# Designing a nanobody against acylphosphatase

Acylphosphatase is a small enzyme that hydrolyzes acyl phosphates. The site considered here spans a helix and a neighboring β-strand.

Target sequence: MLMLRAVVRGRVQGVGFRYFVQRRAESIGLTGWVKNLYSGDVQLEACGSDEQVSALIEELRKGPPMSDVSDVEYSTEPADKSPFLSFDVRF

Starting nanobody: QVQLVESGGGLVQAGGSLRLSCAASGRTFHLLTMGWFRQAPGKERESVAAISDSGGSTHYADSVKGRFTISRDNSKNTVYLQMNSLKPEDTAVYYCAAAEGYSKDWNIRYKYWGQGTQVTVSS

A model of the two together, with the target as the first chain:
Amino acid sequence: MLMLRAVVRGRVQGVGFRYFVQRRAESIGLTGWVKNLYSGDVQLEACGSDEQVSALIEELRKGPPMSDVSDVEYSTEPADKSPFLSFDVRF
Amino acid sequence: QVQLVESGGGLVQAGGSLRLSCAASGRTFHLLTMGWFRQAPGKERESVAAISDSGGSTHYADSVKGRFTISRDNSKNTVYLQMNSLKPEDTAVYYCAAAEGYSKDWNIRYKYWGQGTQVTVSS
């Protein structure tokens, strides 16, 4: 399984983005968290299979209707198991 | 672990074309940013071209813009470098490289490297 670390840039705060990410991650079956950064970006970590991580990245590039995603930067690392119990919004 | 194998190098006259291929194995290819690098004798290895995991974004060194095209076929786990209008100064060993992730500024650490394929451009 993979640990995904991502930063989403663009018009991504104040548009329901964190809630969108949480809903999509739960539907896909990922665990992790998402939060707003003071820079205006959205930061997240997610743990799951290669296919689950790839699916979330595709959703991040779309974003919710009121967003305008300009960039999704990310890295992946191998993980033996998820350190998360659920997918949470953090503040 | 990712393994990368380049092919398609050879000897070509100036003005000619070559297509390099790089076959990848060992990990999910569509999560990899791919790049081509080259190293001429006595020189440092330099970036030539890069392509995002999705294939939606590309980057080229100024010295090859308009002449080289990077592409990928995720169904074949392969990245390509089409090299047109070749010049003697393009003579080098060409390396395929892969990174686990993507960044728009292309400031990415390439973890995996192929063994290289020689390209020689005669005048």

Numbering runs sequentially along each chain and follows no antibody scheme. Every structure and effect described comes from computational prediction, not measurement. Each mutant is made from the incumbent, the best design so far, and compared with it.

## 1. E100L

Glu100, in the nanobody's CDR3 loop, forms a backbone-to-backbone hydrogen bond with target Thr76. Can leucine stand in?

The replacement is predicted to destabilize the complex severely, and no reliable binding arrangement emerges. A backbone contact alone does not explain this sensitivity.

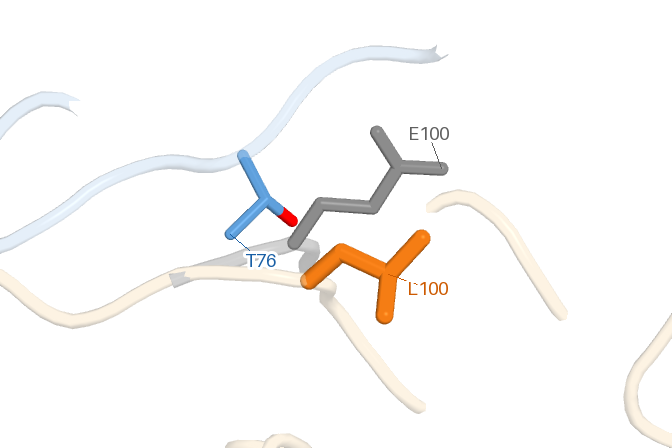
E100L near Thr76, with the old side chain gray, the new one orange and target residues blue. Dashes in these pictures mark polar contacts in a single prediction; some don't hold up in repeat predictions, and the text doesn't count them.

## 2. L31K

Leu31 in CDR1 rests against target Asp50, Ser54 and Tyr74. How does lysine fare beside that aspartate?

It is predicted to be strongly deleterious. The nanobody cannot be placed with confidence, perhaps because this spot needs nonpolar packing more than an opposite charge.

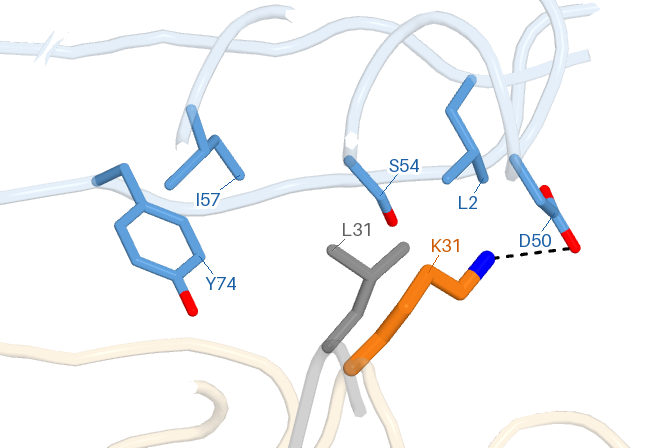
L31K among target Leu2, Asp50, Ser54, Ile57 and Tyr74.

## 3. G101N

Gly101 in CDR3 only grazes target Tyr74 and Ser75. What does an asparagine side chain do here?

The predicted effect is neutral, so the incumbent stays. Asn101 leans on target Ser75, and binder Lys104 hydrogen-bonds to the backbone of target Ser70, but these contacts apparently add little.

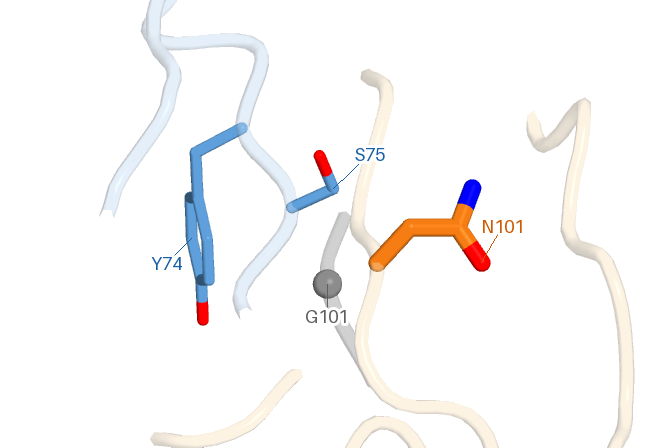
G101N beside target Tyr74 and Ser75.

## 4. D53P

Asp53 in CDR2 forms a salt bridge with target Arg61 and both touches and hydrogen-bonds to target Tyr74. What happens with proline?

The modelled interface is about as good as before, and the mutant is set aside. Pro53 merely brushes Tyr74, which gains a hydrogen bond from the backbone of binder Leu31. The salt bridge seems dispensable.

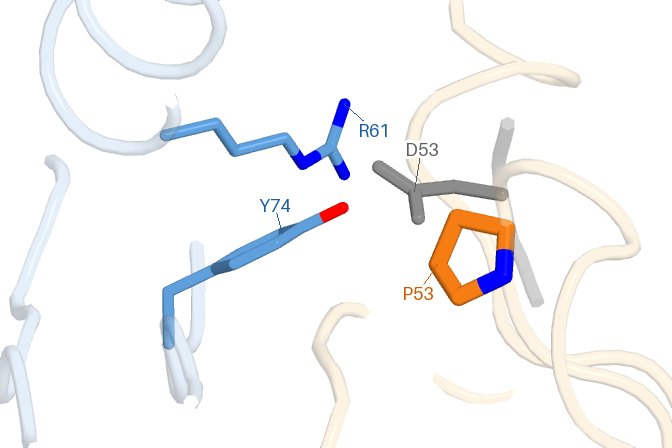
D53P with target Arg61 and Tyr74.

## 5. L31A

Alanine is nonpolar like leucine, but smaller. Can it take binder Leu31's place against target Asp50, Ser54 and Tyr74?

The modelled interface deteriorates sharply, leaving no dependable pose. Together with the lysine result, this suggests that the position needs nonpolar bulk.

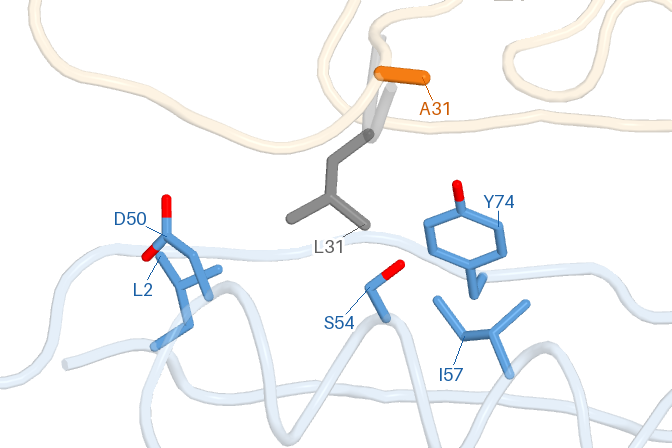
L31A, laid onto the earlier design's pose, with target Leu2, Asp50, Ser54, Ile57 and Tyr74.

## 6. L31H and S103M

Binder Leu31 occupies that same patch, while Ser103 in CDR3 touches and hydrogen-bonds to target Glu73. What if they become histidine and methionine?

The pair is predicted to be highly deleterious, and the nanobody's placement becomes uncertain. Losing Leu31 is a plausible cause, though the two replacements cannot be separated.

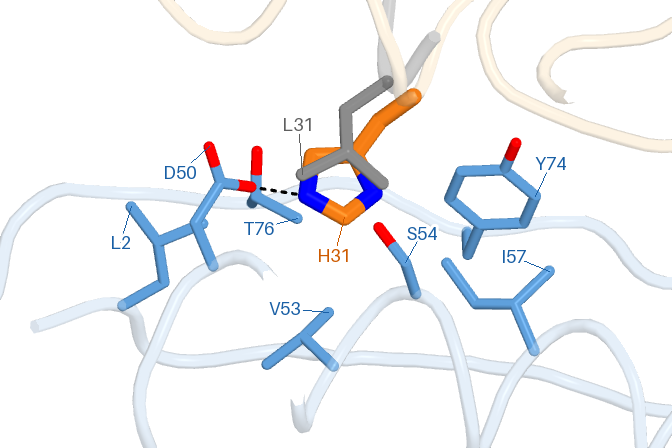
L31H among target Leu2, Asp50, Val53, Ser54, Ile57, Tyr74 and Thr76.

## 7. T28K

Thr28 in CDR1 lies against target Asp50 and hydrogen-bonds to it. Does lysine suit this acidic partner?

Lysine is predicted to destabilize the complex. No trustworthy pose shows why, but the short threonine may fit where a long, flexible chain does not.

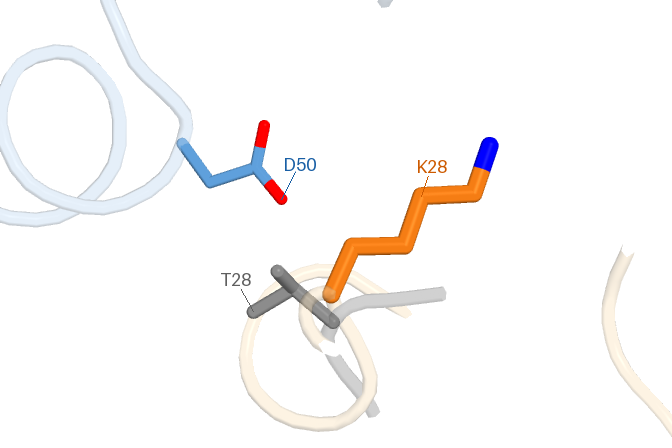
T28K next to target Asp50.

## 8. E100G

Binder Glu100 holds target Thr76 through its backbone. Does it need a side chain at all?

Removing it is predicted to be deleterious. Yet Gly100 keeps the backbone pairing, and binder Lys111 gains a salt bridge to target Glu77. The contacts do not explain the loss; added loop flexibility might.

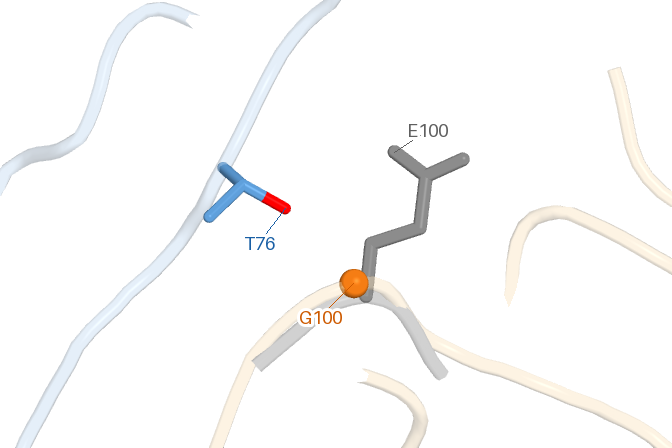
E100G near target Thr76.

## 9. D53N

Binder Asp53 engages target Arg61 and Tyr74. What follows if asparagine keeps its shape but removes its charge?

The modelled interface improves, and this mutant becomes the incumbent. The nanobody shifts, and Asn53 hydrogen-bonds to target Ser54 and Glu58. Binder His30 settles against target Asp50, while binder Tyr102 leaves target Tyr74. A neutral amide probably sits more comfortably near Glu58 than a carboxylate does, and it donates hydrogen bonds that proline cannot.

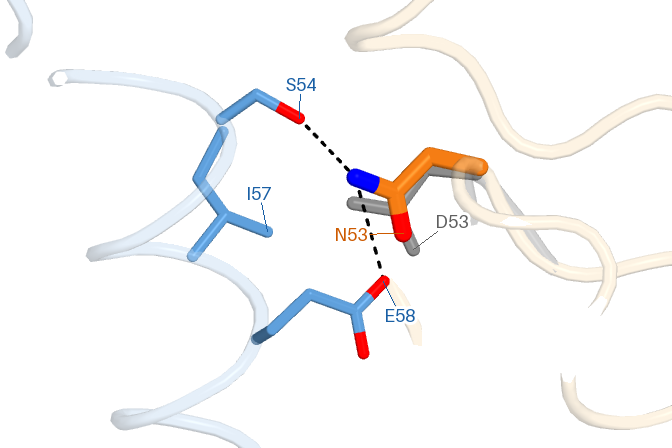
D53N, with the old binder laid onto the new pose, beside target Ser54, Ile57 and Glu58.

## 10. K104R

Lys104 in CDR3 now forms a salt bridge with target Asp68 and lies against target Ser70, backbone bonded to backbone. Is arginine interchangeable with it?

The swap is predicted to be neutral and is not kept. The pose moves, with Arg104 touching target Asp71 and forming a salt bridge to target Glu73. Its nearness to positive target Arg9 and the loss of binder His30's contacts may offset the gains.

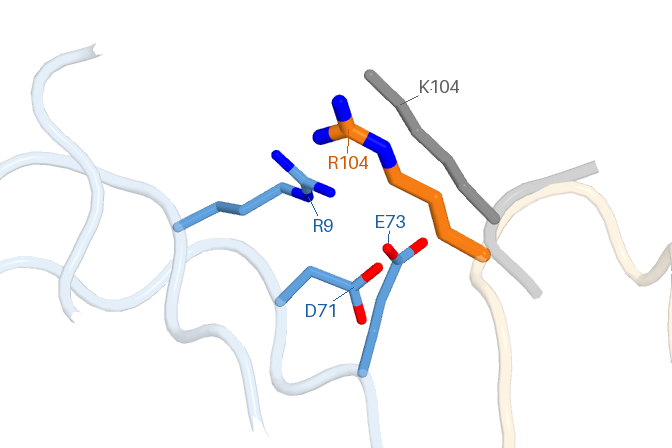
K104R, with the old binder laid onto the new pose, near target Arg9, Asp71 and Glu73.

## 11. E100L

In the incumbent's pose, binder Glu100 rests on target Tyr74 and pairs with its backbone. How does leucine do in this setting?

A large destabilization is predicted, again without a credible pose. This version of the loop may depend on glutamate in a way the contacts do not reveal.

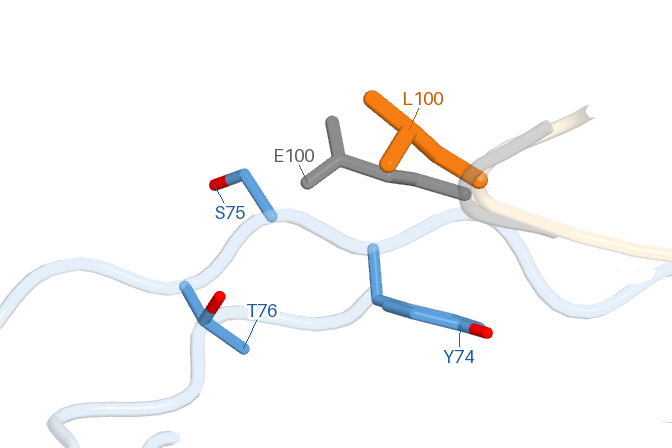
E100L alongside target Tyr74, Ser75 and Thr76.

## 12. E100Q

Glutamine is glutamate's uncharged counterpart. Can it replace binder Glu100 against target Tyr74?

The modelled interface deteriorates. Gln100 pairs with target Thr76 instead, and binder His30 loses its hydrogen bonds to the helix. This drift toward the starting arrangement may undo some of the benefit of D53N.

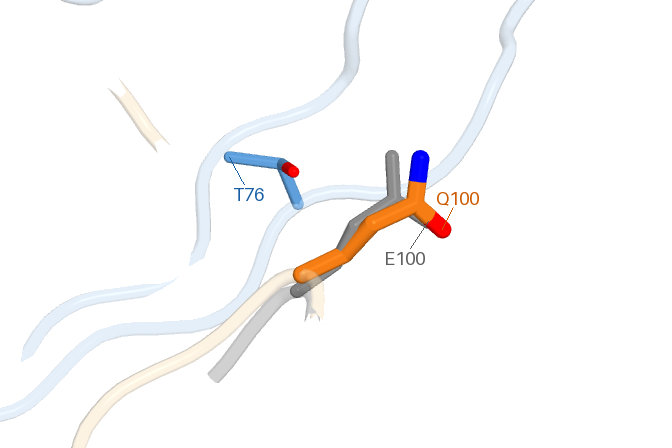
E100Q, with the old binder laid onto the new pose, at target Thr76.

## 13. G101R

Binder Gly101 now makes only glancing contact with target Val72, Glu73 and Tyr74. What does a long, positive arginine do there?

It is predicted to stabilize the complex and joins D53N in the incumbent. Arg101 lies across target Asp71 and Glu73, forming salt bridges with both. Alternate residues of a strand point the same way, so one arginine can reach both acids, which probably outweighs repulsion from nearby target Arg9.

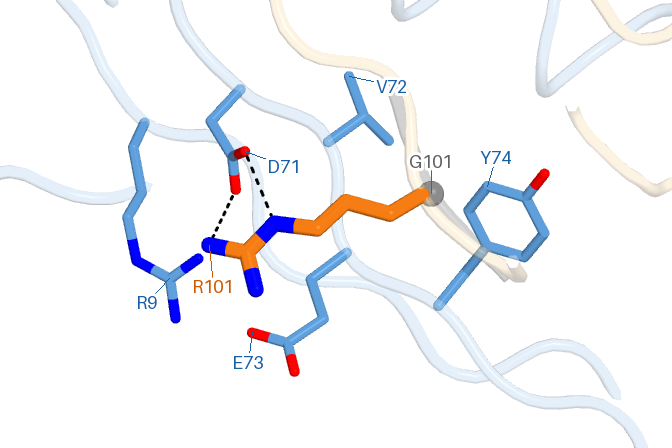
G101R with target Arg9, Asp71, Val72, Glu73 and Tyr74.

## 14. L32I

Leu32 in CDR1 hardly reaches target Tyr74. Does a change to its isomer matter?

Isoleucine is predicted to be deleterious. Its contact with Tyr74 is just as faint, so the interface offers no explanation. Branching closer to the backbone may disturb the loop's shape.

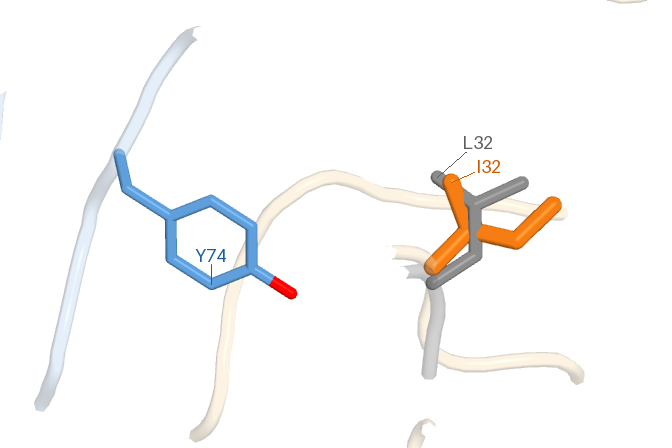
L32I near target Tyr74.

## 15. H30L and E100L

Binder His30 touches target Asp50 and hydrogen-bonds to its backbone, while its own backbone bonds to target Ser54. Binder Glu100 still pairs with target Tyr74. What if both become leucine?

Together they are predicted to be beneficial, and both are carried forward. Leu30 lies against target Asp50 and Glu51 and keeps the bond to Ser54, while Leu100 preserves the Tyr74 contacts.

Neither replacement can take the credit alone. E100L fared badly in earlier backgrounds, so Arg101, Leu30 or both may now steady the pose enough to accommodate it.

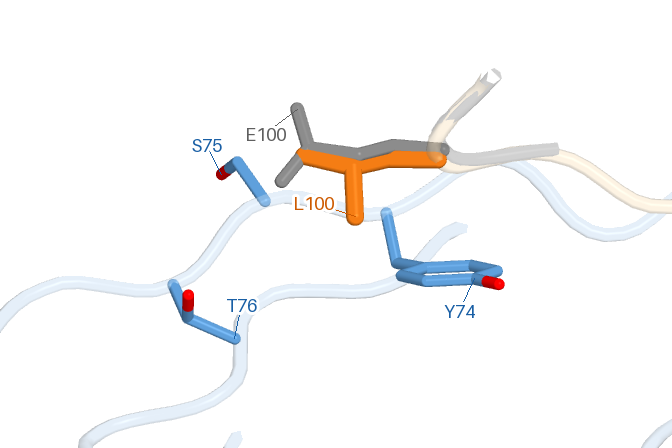
E100L beside target Tyr74, Ser75 and Thr76.

## 16. T28N and L30Y

Binder Thr28 now has no lasting target contact, whereas binder Leu30 meets target Asp50, Glu51 and Ser54. How do asparagine and tyrosine compare?

This mutant is predicted to destabilize the complex greatly. Asn28 skims target Leu2, Asp50 and Thr76, Tyr30 scarcely reaches target Ser54, and binder Asn53 loses its bond to that serine's backbone. The aromatic ring may fit the helix poorly, although T28N could contribute.

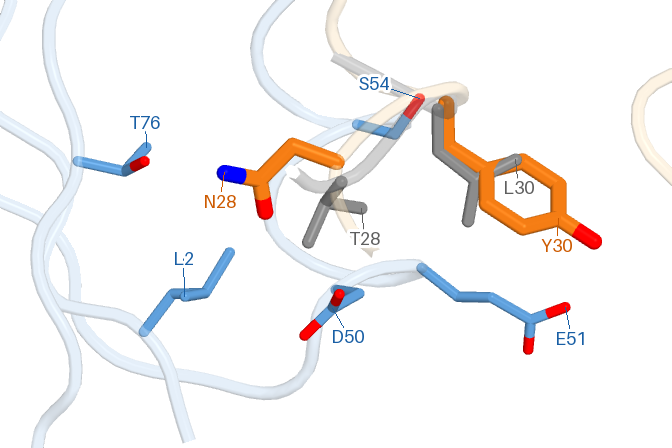
L30Y and T28N with target Leu2, Asp50, Glu51, Ser54 and Thr76.

## 17. K104R

Binder Lys104 still holds target Asp68 and Ser70. How does arginine behave in the present incumbent?

This time the modelled interface deteriorates drastically. The nanobody shifts, Arg104 presses against target Arg9, Asp71 and Glu73 without a salt bridge, and binder Leu30 loses its hold on target Asp50 and Ser54. With Arg101 already in the loop, a second arginine may compete for the same acids and crowd positive charge near Arg9.

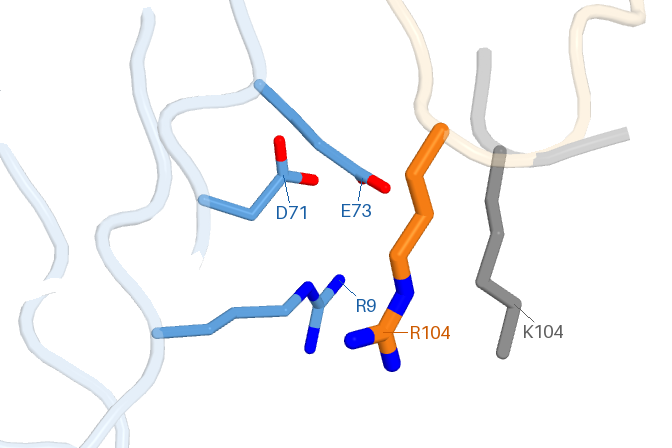
K104R, with the old binder laid onto the new pose, among target Arg9, Asp71 and Glu73.

## 18. L32A and K104R

Binder Leu32 has no persistent target contact, while Lys104 engages target Asp68 and Ser70. What comes of shrinking the first to alanine and making the second arginine?

The combination is predicted to be deleterious. The pose moves, leaving Arg104 resting only on target Asp71, and binder Leu31 parts from target Thr76. The resemblance to the previous mutant points toward K104R, but alanine's role is uncertain.

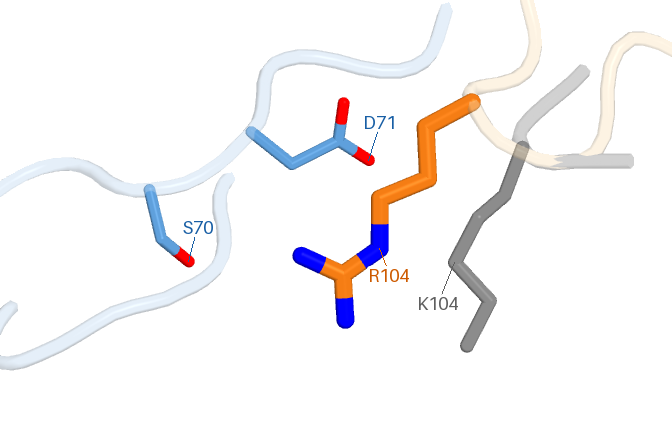
K104R, with the old binder laid onto the new pose, by target Ser70 and Asp71.

## What this target wants

The best design is the mutant from trial 15, carrying H30L, D53N, E100L and G101R. Its modelled interface is far better than the starting one and is predicted with confidence.

Final nanobody: QVQLVESGGGLVQAGGSLRLSCAASGRTFLLLTMGWFRQAPGKERESVAAISNSGGSTHYADSVKGRFTISRDNSKNTVYLQMNSLKPEDTAVYYCAAALRYSKDWNIRYKYWGQGTQVTVSS

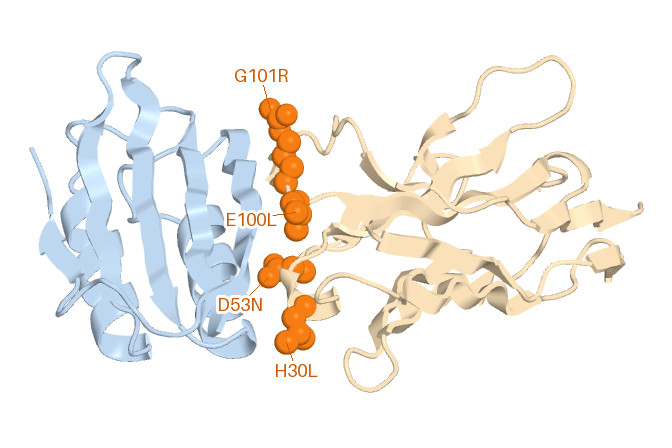
The whole final complex, with the target pale blue, the binder pale orange and side chains that differ from the start as orange spheres.

Along the target's helix, the predictions favor leucines at binder positions 30 and 31. Leu30 covers target Asp50 and Glu51, while Leu31 nestles among target Val53, Ser54, Ile57 and the strand's Thr76. In CDR2 they favor neutral hydrogen bonders: Asn53 meets target Ser54, and the binder's own Ser54 meets target Glu58.

Along the strand, they favor backbone pairing of binder Leu100, Tyr102 and Lys104 with target Tyr74, Val72 and Ser70, respectively. Positive side chains complement the acids there, with arginine at 101 for target Asp71 and Glu73, and lysine at 104 for target Asp68.

The predictions argue against small or charged residues at binder position 31, isoleucine at 32, the pairing of Asn28 with Tyr30, and arginine at 104 in the final background. They accept leucine at 100 only in the company of Leu30 and Arg101, so a replacement is best judged within the design that will carry it.